Interviewer: The site on MinC, a septum site-determining protein from Bacillota, sets a strand's polar backbone beside greasy side chains and charged loops. An 87-residue minibinder has to accommodate all three.

The target sequence is: MTRETVNNSSSTKPSVDSGFPIELEGLVDDNTILVQRTLRSGQSICHDGNVVVMGDVNPGAEIVAAGNIIVMGALRGVVHAGAQGDNDALVLAFRLRPTQLRIANHITRPPEEEESDPDYPEVARIKNDVVTIETFNAQMK

The starting binder is: QDDDDALEITARNVTVETPDGEEIDADHLTIRFGKNGAELFYTYHDPDEGPVRVPAYEIEYDRENDRWVIYEIPDGEIENPPAELRR

Structure prediction before any mutation:
């Protein structure tokens, strides 16, 4: 007849989270190439997916990726993420100092804040139709 | 309080290009970002040995010289290289 399984609980108070959690599922996937070298002037990578570089990307080097670009080092060259129109693509580097950065059809402005000493890697992505550079906050929710 | 776990990015079936320009298929690529740096490693499946993990690199920021420094983290032992690395 009747079961007295009562699962009432008082309402939880959700707090407004002004920081947004970053879910990075999909930053790399099965269409990703890992390149274990520094790209020097005159060298280029063109890949129809995500590109991860274990090294630096020097001035005069170029990466064109249909997906995300992740540089485990200093990015000083020319990069184009989301090259087939993916506005959700991002560029991540431990030091983000590109000669030119483009995501999909948006070109970023070269200068950033005068502070050049972040504790975390930097991320460029499109926010509100503008390429925005932020510190990659990996330890937040 | 133990939210200092590194942010971990993983993917399956990643193509790895060696410094010699050869391509190998890694079962997993793992990138961990922490407060003080990052680690990167990948694994592949050897038909005879099973999972084999390629040595990791640690990346730290050298604040005094405004640069990132890559340290090799030796595993002390050389695993059997994948057959794809030979061909």
């Amino acid at each position: 007849m009747t079961r007295e399984t009562v699962n009432n609980s008082s309402s939880t108070k959700p707090s407004v989270d002004s920081g947004f959690p970053i879910e990075l599922e999909g930053l790399v996937d099965d269409n990703t190439i890992l390149v274990q070298r520094t790209l020097r002037s005159g060298q280029s990578i063109c890949h129809d997916g995500n590109v991860v570089v274990m090294g630096d990307v020097n001035p005069g080097a170029e990466i064109v990726a249909a997906g995300n670009i992740i540089v485990m080092g200093a990015l000083r060259g020319v990069v184009h993420a989301g090259a087939q129109g993916d506005n959700d693509a991002l560029v991540l580097a431990f030091r983000l100092r590109p000669t030119q950065l483009r995501i999909a059809n948006h070109i970023t402005r070269p200068p950033e804040e005068e502070e050049s000493d972040p504790d975390y890697p930097e991320v460029a992505r499109i926010k509100n139709d503008v390429v925005t550079i932020e510190t990659f906050n990996a330890q937040m929710k | 309080q133990d939210d200092d776990d590194a942010l971990e990015i993983t993917a399956r079936n990643v193509t790895v290009e060696t410094p010699d320009g050869e391509e190998i298929d890694a079962d997993h690529l793992t990138i961990r970002f922490g407060k003080n740096g990052a680690e990167l490693f990948y694994t592949y499946h050897d038909p005879d040995e099973g999972p084999v993990r390629v040595p990791a690199y640690e990346i730290e920021y050298d604040r005094e010289n405004d640069r990132w420094v890559i340290y090799e983290i030796p595993d002390g032992e050389i695993e059997n290289p994948p057959a794809e690395l030979r061909r």

Designer: Every structure and binding effect here is computed, with no experimental measurement behind it. Each round is compared with the template, the best design so far.

Interviewer: Would I31N, in the binder's third strand, outcompete the starting template?

Designer: No, it is predicted to lose heavily. Binder Ile31 rests against target Met72, whereas the asparagine variant finds no reliable placement. A polar amide is probably a poor partner for that greasy side chain.

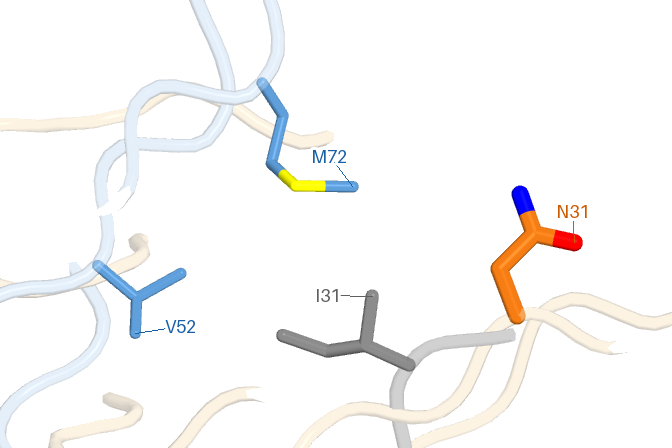
I31N beside target Val52 and Met72, with the old side chain gray, the new one orange and target residues blue. In every panel, a dashed line is a polar contact in that particular model; the text follows the consensus of the predictions, so the two can differ.

Interviewer: Rank I31L against the template. Which binds more strongly?

Designer: The template, by prediction, though the gap is smaller than with asparagine. Leucine keeps the hydrophobic character, yet its docking is uncertain. It branches farther from the backbone, so the fit against target Met72 may depend on shape too.

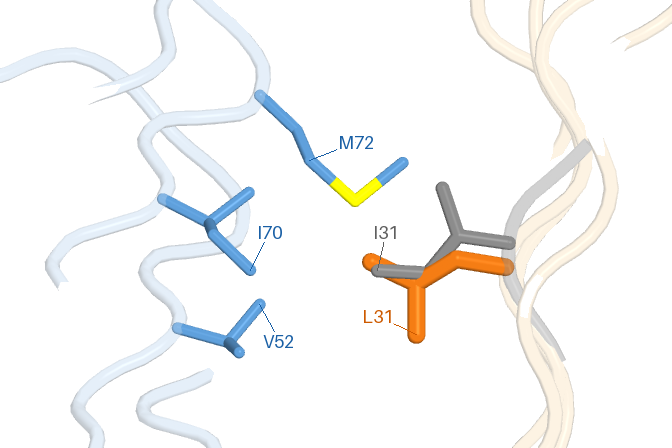
I31L beside target Val52, Ile70 and Met72.

Interviewer: Is A11R, in the first strand, harmful or helpful?

Designer: Very harmful, in the model. Binder Ala11 lies against target Val28 and Asp29, and with arginine no dependable complex emerges. Despite the nearby acid, a long charged side chain seems to suit this spot badly.

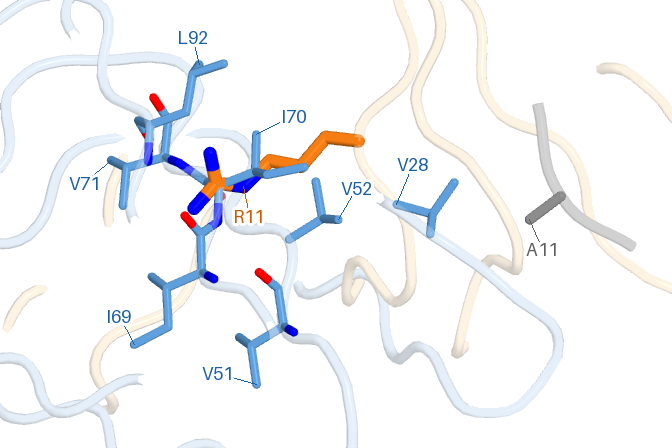
A11R with target residues including Val28, Val52 and Ile70.

Interviewer: Can E17P, in the second strand, be regarded as beneficial?

Designer: No, it is predicted to be detrimental. Binder Glu17 makes backbone hydrogen bonds with target Leu34 and Gln36, touches Val35 and forms a salt bridge with target Arg37. Proline has neither a backbone NH nor a charge, which may explain why the variant's position is unresolved.

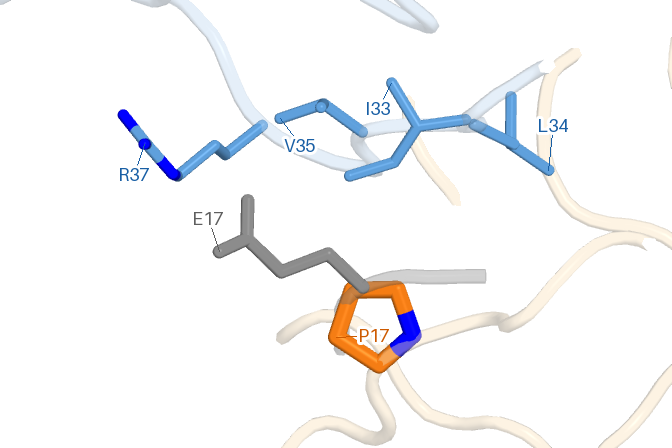
E17P beside target Ile33, Leu34, Val35 and Arg37.

Interviewer: Do V14L and T15V together tighten or loosen the complex?

Designer: They loosen the modelled complex greatly, leaving no trustworthy arrangement. Binder Val14 touches target Thr32, while binder Thr15 pairs its backbone with target Thr32 and Leu34 and leans on Ile33. Added bulk or the lost hydroxyl could disturb this pairing, but the round cannot separate them.

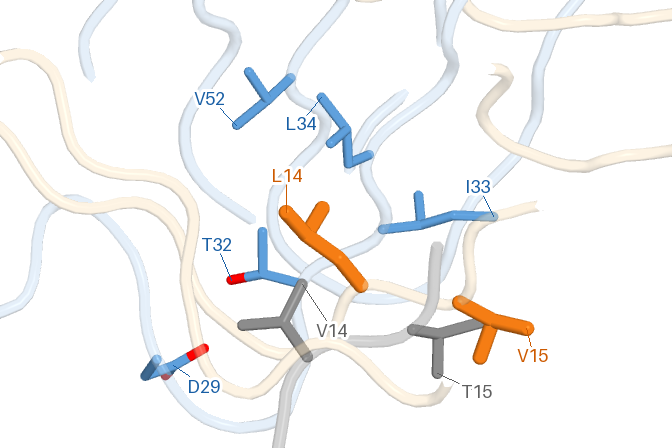
V14L and T15V near target Thr32, Ile33 and Leu34.

Interviewer: Is the variant with L40Q and R63Q worth pursuing?

Designer: No, its predicted binding is far worse. Binder Leu40, in the fourth strand, meets target Leu34 and Met54, and binder Arg63, in a loop, forms a salt bridge with target Asp119. The glutamines remove both hydrophobic character and charge, and no clear docking remains. Neither can be blamed alone.

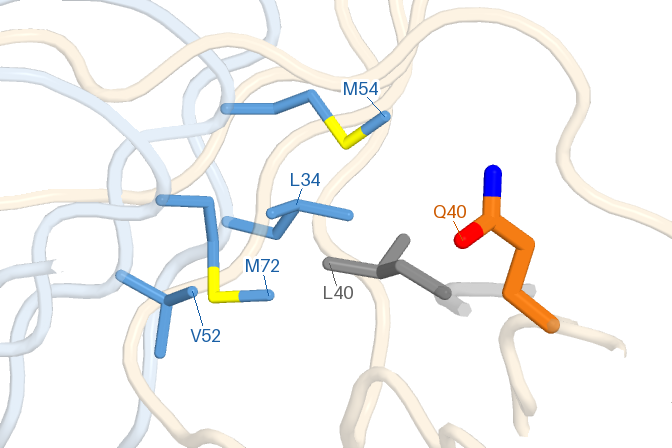
L40Q beside target Leu34, Val52, Met54 and Met72.

Interviewer: Would A11Q with Y61I outcompete the template?

Designer: No, the pair is expected to lose badly, and its placement is doubtful. Binder Tyr61, in the fifth strand, lies against target Arg95 and hydrogen-bonds to it, a bond isoleucine's side chain cannot make. Glutamine also brings a polar group toward target Val28. Either could be costly.

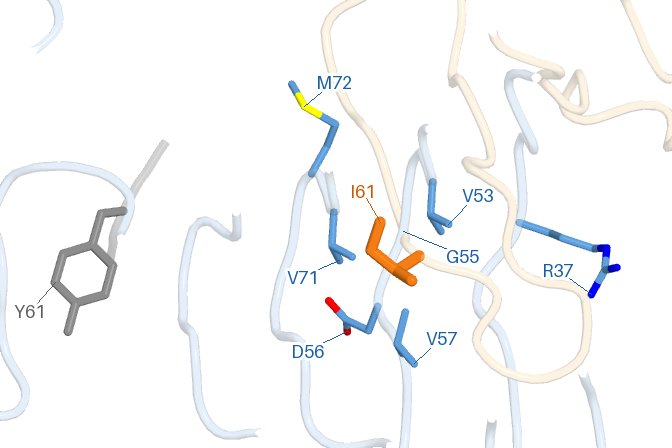
Y61I with target residues including Gly55, Asp56 and Met72.

Interviewer: How does I31F rank against the template?

Designer: The template is predicted to bind far more strongly. With a ring replacing the isoleucine against target Met72, the model cannot settle the binder. Polar, rebranched and aromatic replacements all lose here, suggesting a close steric fit.

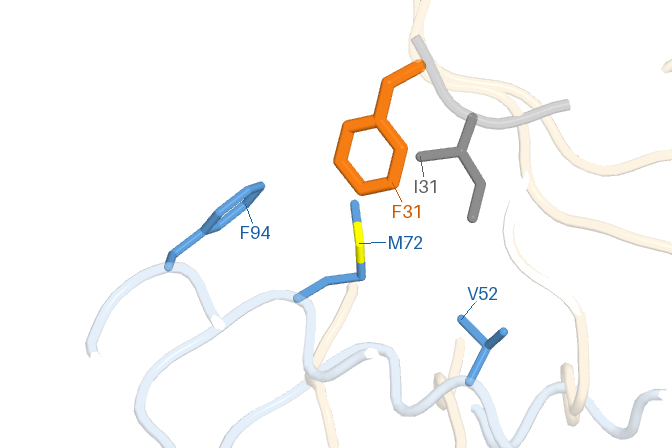
I31F beside target Val52, Met72 and Phe94.

Interviewer: Are N13K and V14L together harmful or helpful?

Designer: Roughly neutral by prediction, so the template stays. Binder Asn13, in a loop, only grazes target Asp30, whereas lysine rests on it and makes a backbone hydrogen bond with target Thr32. Binder Leu14 touches Thr32 as valine does. Contacts appear elsewhere too, including binder Ile9 with target Ile70, without a net gain. Leucine is thus tolerable, at least alongside lysine, which casts suspicion on T15V in the earlier pair without proving it.

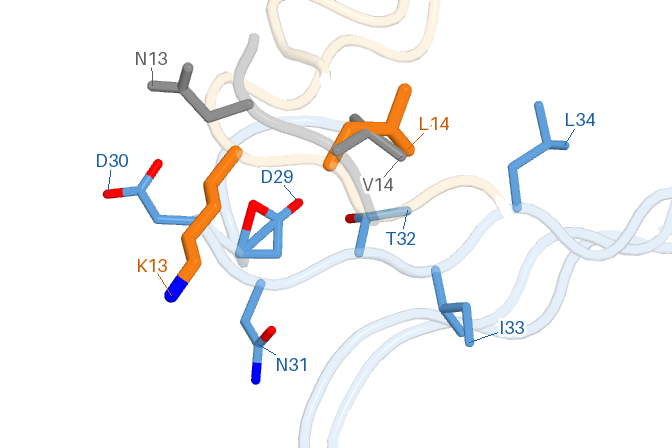
N13K and V14L near target Asp29, Asp30, Asn31 and Thr32.

Interviewer: Is V14A beneficial for engaging the target?

Designer: No, it is computed to be severely detrimental, with no convincing bound position. Alanine may be too short to cover target Thr32 as binder Val14 does, and it favors strand geometry less.

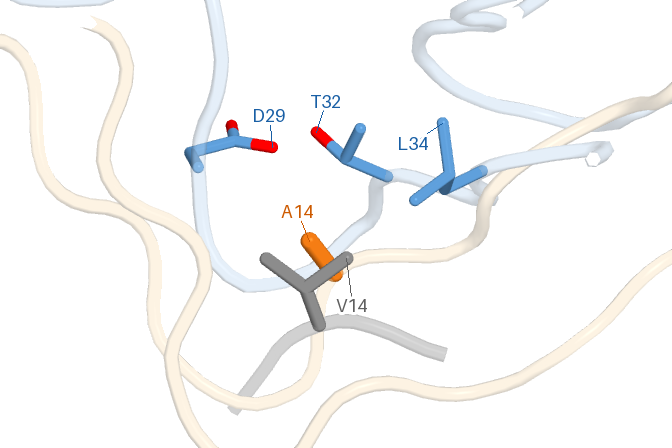
V14A beside target Asp29, Thr32 and Leu34.

Interviewer: Does Y57D, in the fifth strand, tighten or loosen the complex?

Designer: It loosens the modelled complex sharply. Binder Tyr57 lies on target Met54, and the aspartate variant cannot be placed reliably. A small charged group is probably a poor replacement for a broad ring against methionine.

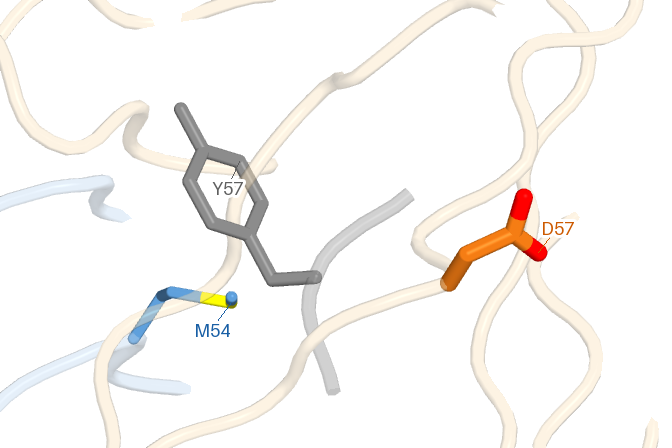
Y57D beside target Met54.

Interviewer: Is R12P, in the first strand, worth pursuing?

Designer: No, it is predicted to bind worse, and its docking is unclear. Binder Arg12 only brushes target Asp29 and Asp30, so contacts explain little. Proline may distort the strand, or the positive charge may be missed.

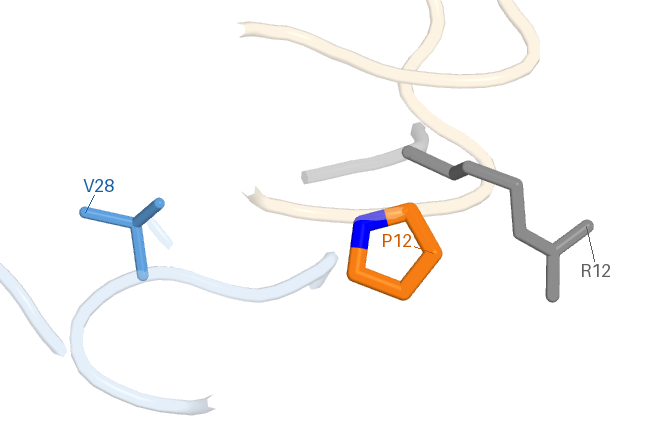
R12P near target Val28.

Interviewer: Would L29I, in the third strand, outcompete the template?

Designer: No, it is expected to fall far behind, without a credible bound arrangement. Binder Leu29 makes only glancing contact with target Leu34, which hardly explains so large a loss. The shifted branch might upset the binder's own packing.

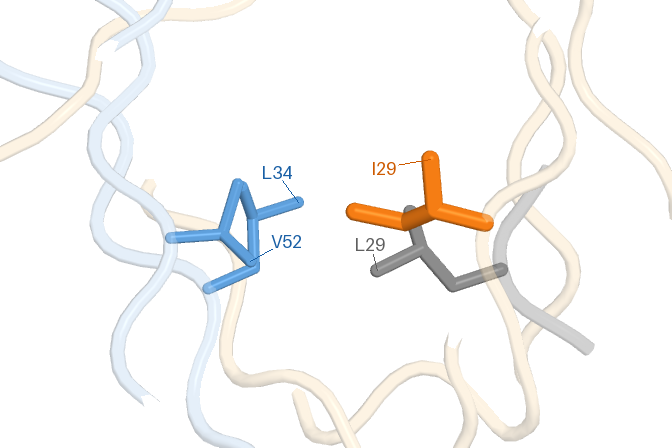
L29I beside target Leu34 and Val52.

Interviewer: Rank D3N with Y57K against the template.

Designer: The template is the stronger predicted binder, and the variant's placement is uncertain. Binder Asp3 sits in a loop without lasting target contact, while lysine replaces the ring on target Met54. That makes Y57K the likelier cause, though it is not isolated.

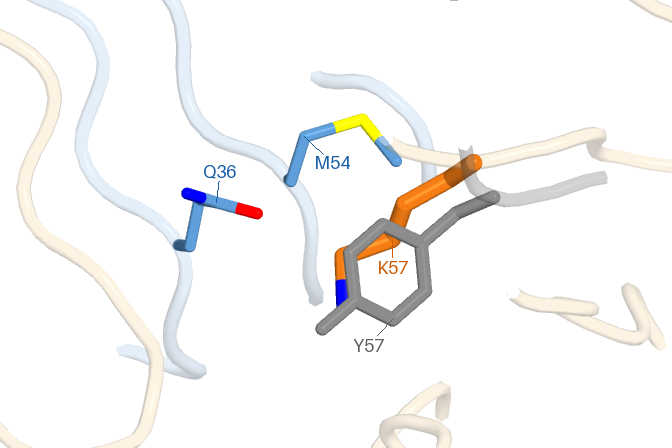
Y57K beside target Gln36 and Met54.

Interviewer: Is A11M harmful or helpful?

Designer: Helpful, by prediction, and it becomes the template. Where alanine touches target Val28 and Asp29, methionine reaches target Thr32, Asn50 and Val52. The binder shifts, its Arg12 gaining a backbone hydrogen bond with target Asp29 and its Leu29 settling on target Leu34 and Val52. Since arginine loses here, the benefit probably comes from flexible, nonpolar bulk rather than length alone.

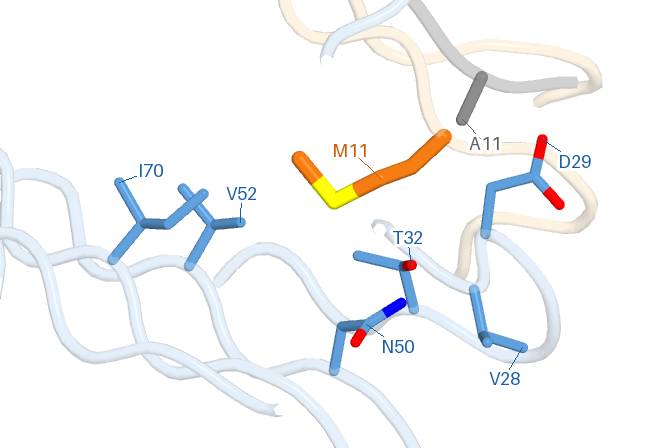
A11M among target Val28, Asp29, Thr32, Asn50, Val52 and Ile70.

Interviewer: Can E17Y with L85R be regarded as beneficial?

Designer: No, the pair is predicted to be detrimental. Binder Tyr17 has backbone bonds to target Leu34 and Gln36 and lies on Ile33 and Val35, but gives up glutamate's salt bridge to target Arg37. The binder moves, parting its Thr15 from target Ile33 and loosening its Tyr57's packing on target Gln36. Binder position 85, in a loop, has no persistent contact either way, so I suspect E17Y without being able to isolate it.

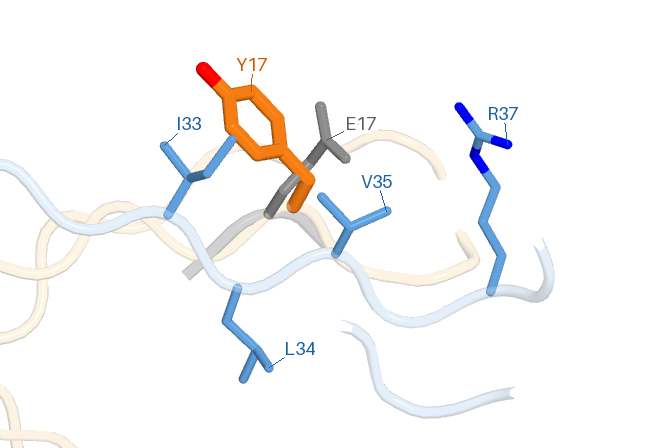
E17Y beside target Ile33, Leu34, Val35 and Arg37.

Interviewer: Does Y57E tighten or loosen the complex?

Designer: The modelled complex loosens greatly and has no well-defined arrangement. In this template, binder Tyr57 lies on target Gln36 and Met54 and hydrogen-bonds to Gln36. Glutamate can accept hydrogen bonds but presumably cannot replace the ring's surface.

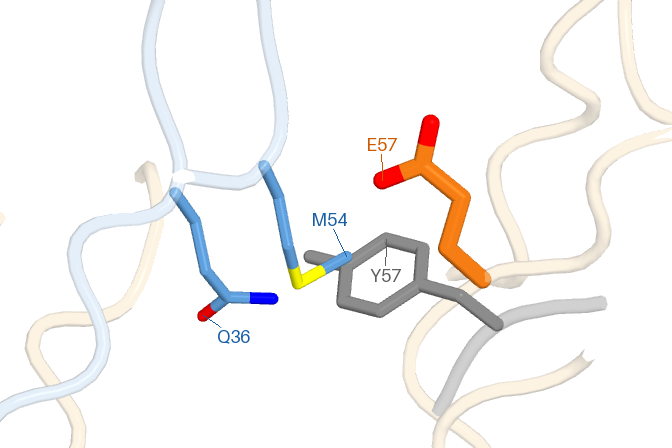
Y57E beside target Gln36 and Met54.

Interviewer: Is Y57R worth pursuing?

Designer: No, its predicted binding is much worse, and the binder's position is again in doubt. Both charges lose here, which suggests that target Gln36 and Met54 prefer an uncharged ring.

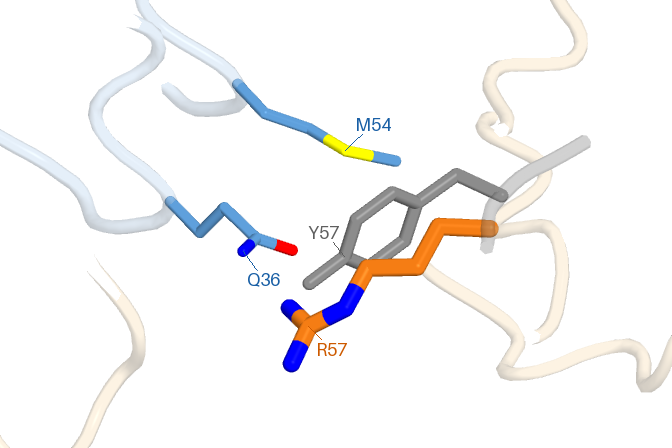
Y57R beside target Gln36 and Met54.

Interviewer: Would G37R with R63Y outcompete the template?

Designer: Yes, by a large predicted margin, and both substitutions are carried forward. Binder position 37, in the fourth strand, has no stable target contact as glycine or arginine. Binder Tyr63 has none either, and the salt bridge to target Asp119 is gone. Instead, binder Asn36 gains a backbone hydrogen bond with Asp119, and binder Val16 and Glu17 gain packing and backbone pairing, respectively, with target Gln36. The binder's Arg12 bond to target Asp29 and its Leu29 contact with target Val52 lapse. The effect looks indirect, perhaps through stiffening where glycine was, and neither substitution can take sole credit.

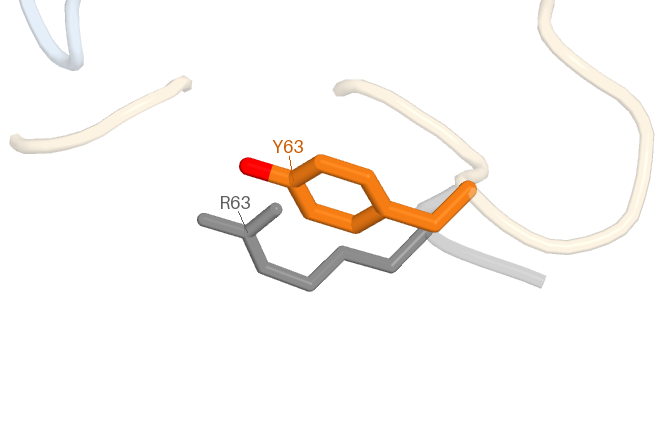
R63Y, with no target residue close enough to be drawn.

Interviewer: Which design is best overall?

Designer: The one carrying A11M, G37R and R63Y. It is predicted to bind far better than the start, with a confidently modelled interface.

Its sequence is: QDDDDALEITMRNVTVETPDGEEIDADHLTIRFGKNRAELFYTYHDPDEGPVRVPAYEIEYDYENDRWVIYEIPDGEIENPPAELRR

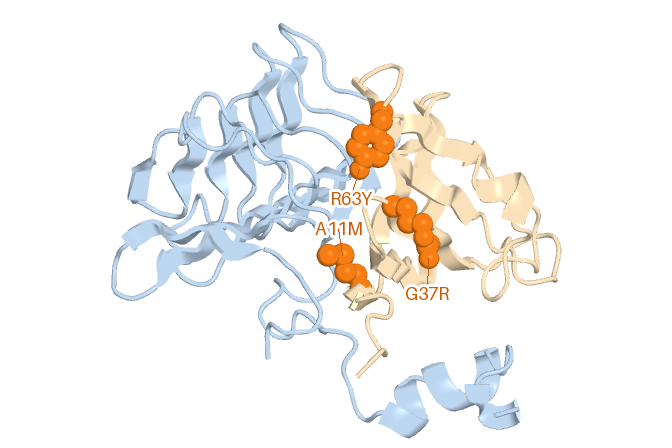
The final complex, with the target pale blue, the binder pale orange and side chains that differ from the start as orange spheres.

Interviewer: What does this target want from a binder?

Designer: The predictions favor a strand whose backbone, at binder Thr15 and Glu17, pairs with target Thr32, Leu34 and Gln36. Around it they favor fitted hydrophobic side chains: methionine at binder position 11 reaching target Val52, something larger than alanine at 14, leucine at 29, isoleucine at 31 against target Met72, and tyrosine at 57 on target Met54.

The final model also places binder Phe33 on target Met72, Leu92, Phe94, Pro121 and Phe136, and binder Leu40 on target Leu34 and Met54. Binder Tyr61 and Asp66 engage target Arg95, and binder Asn36 holds target Asp119. None of these binder residues is varied alone. Arg37 and Tyr63 in the binder are favored as a pair.

The predictions disfavor proline at binder positions 12 and 17, arginine at 11, charge at 57, and even modest reshaping at 29 and 31.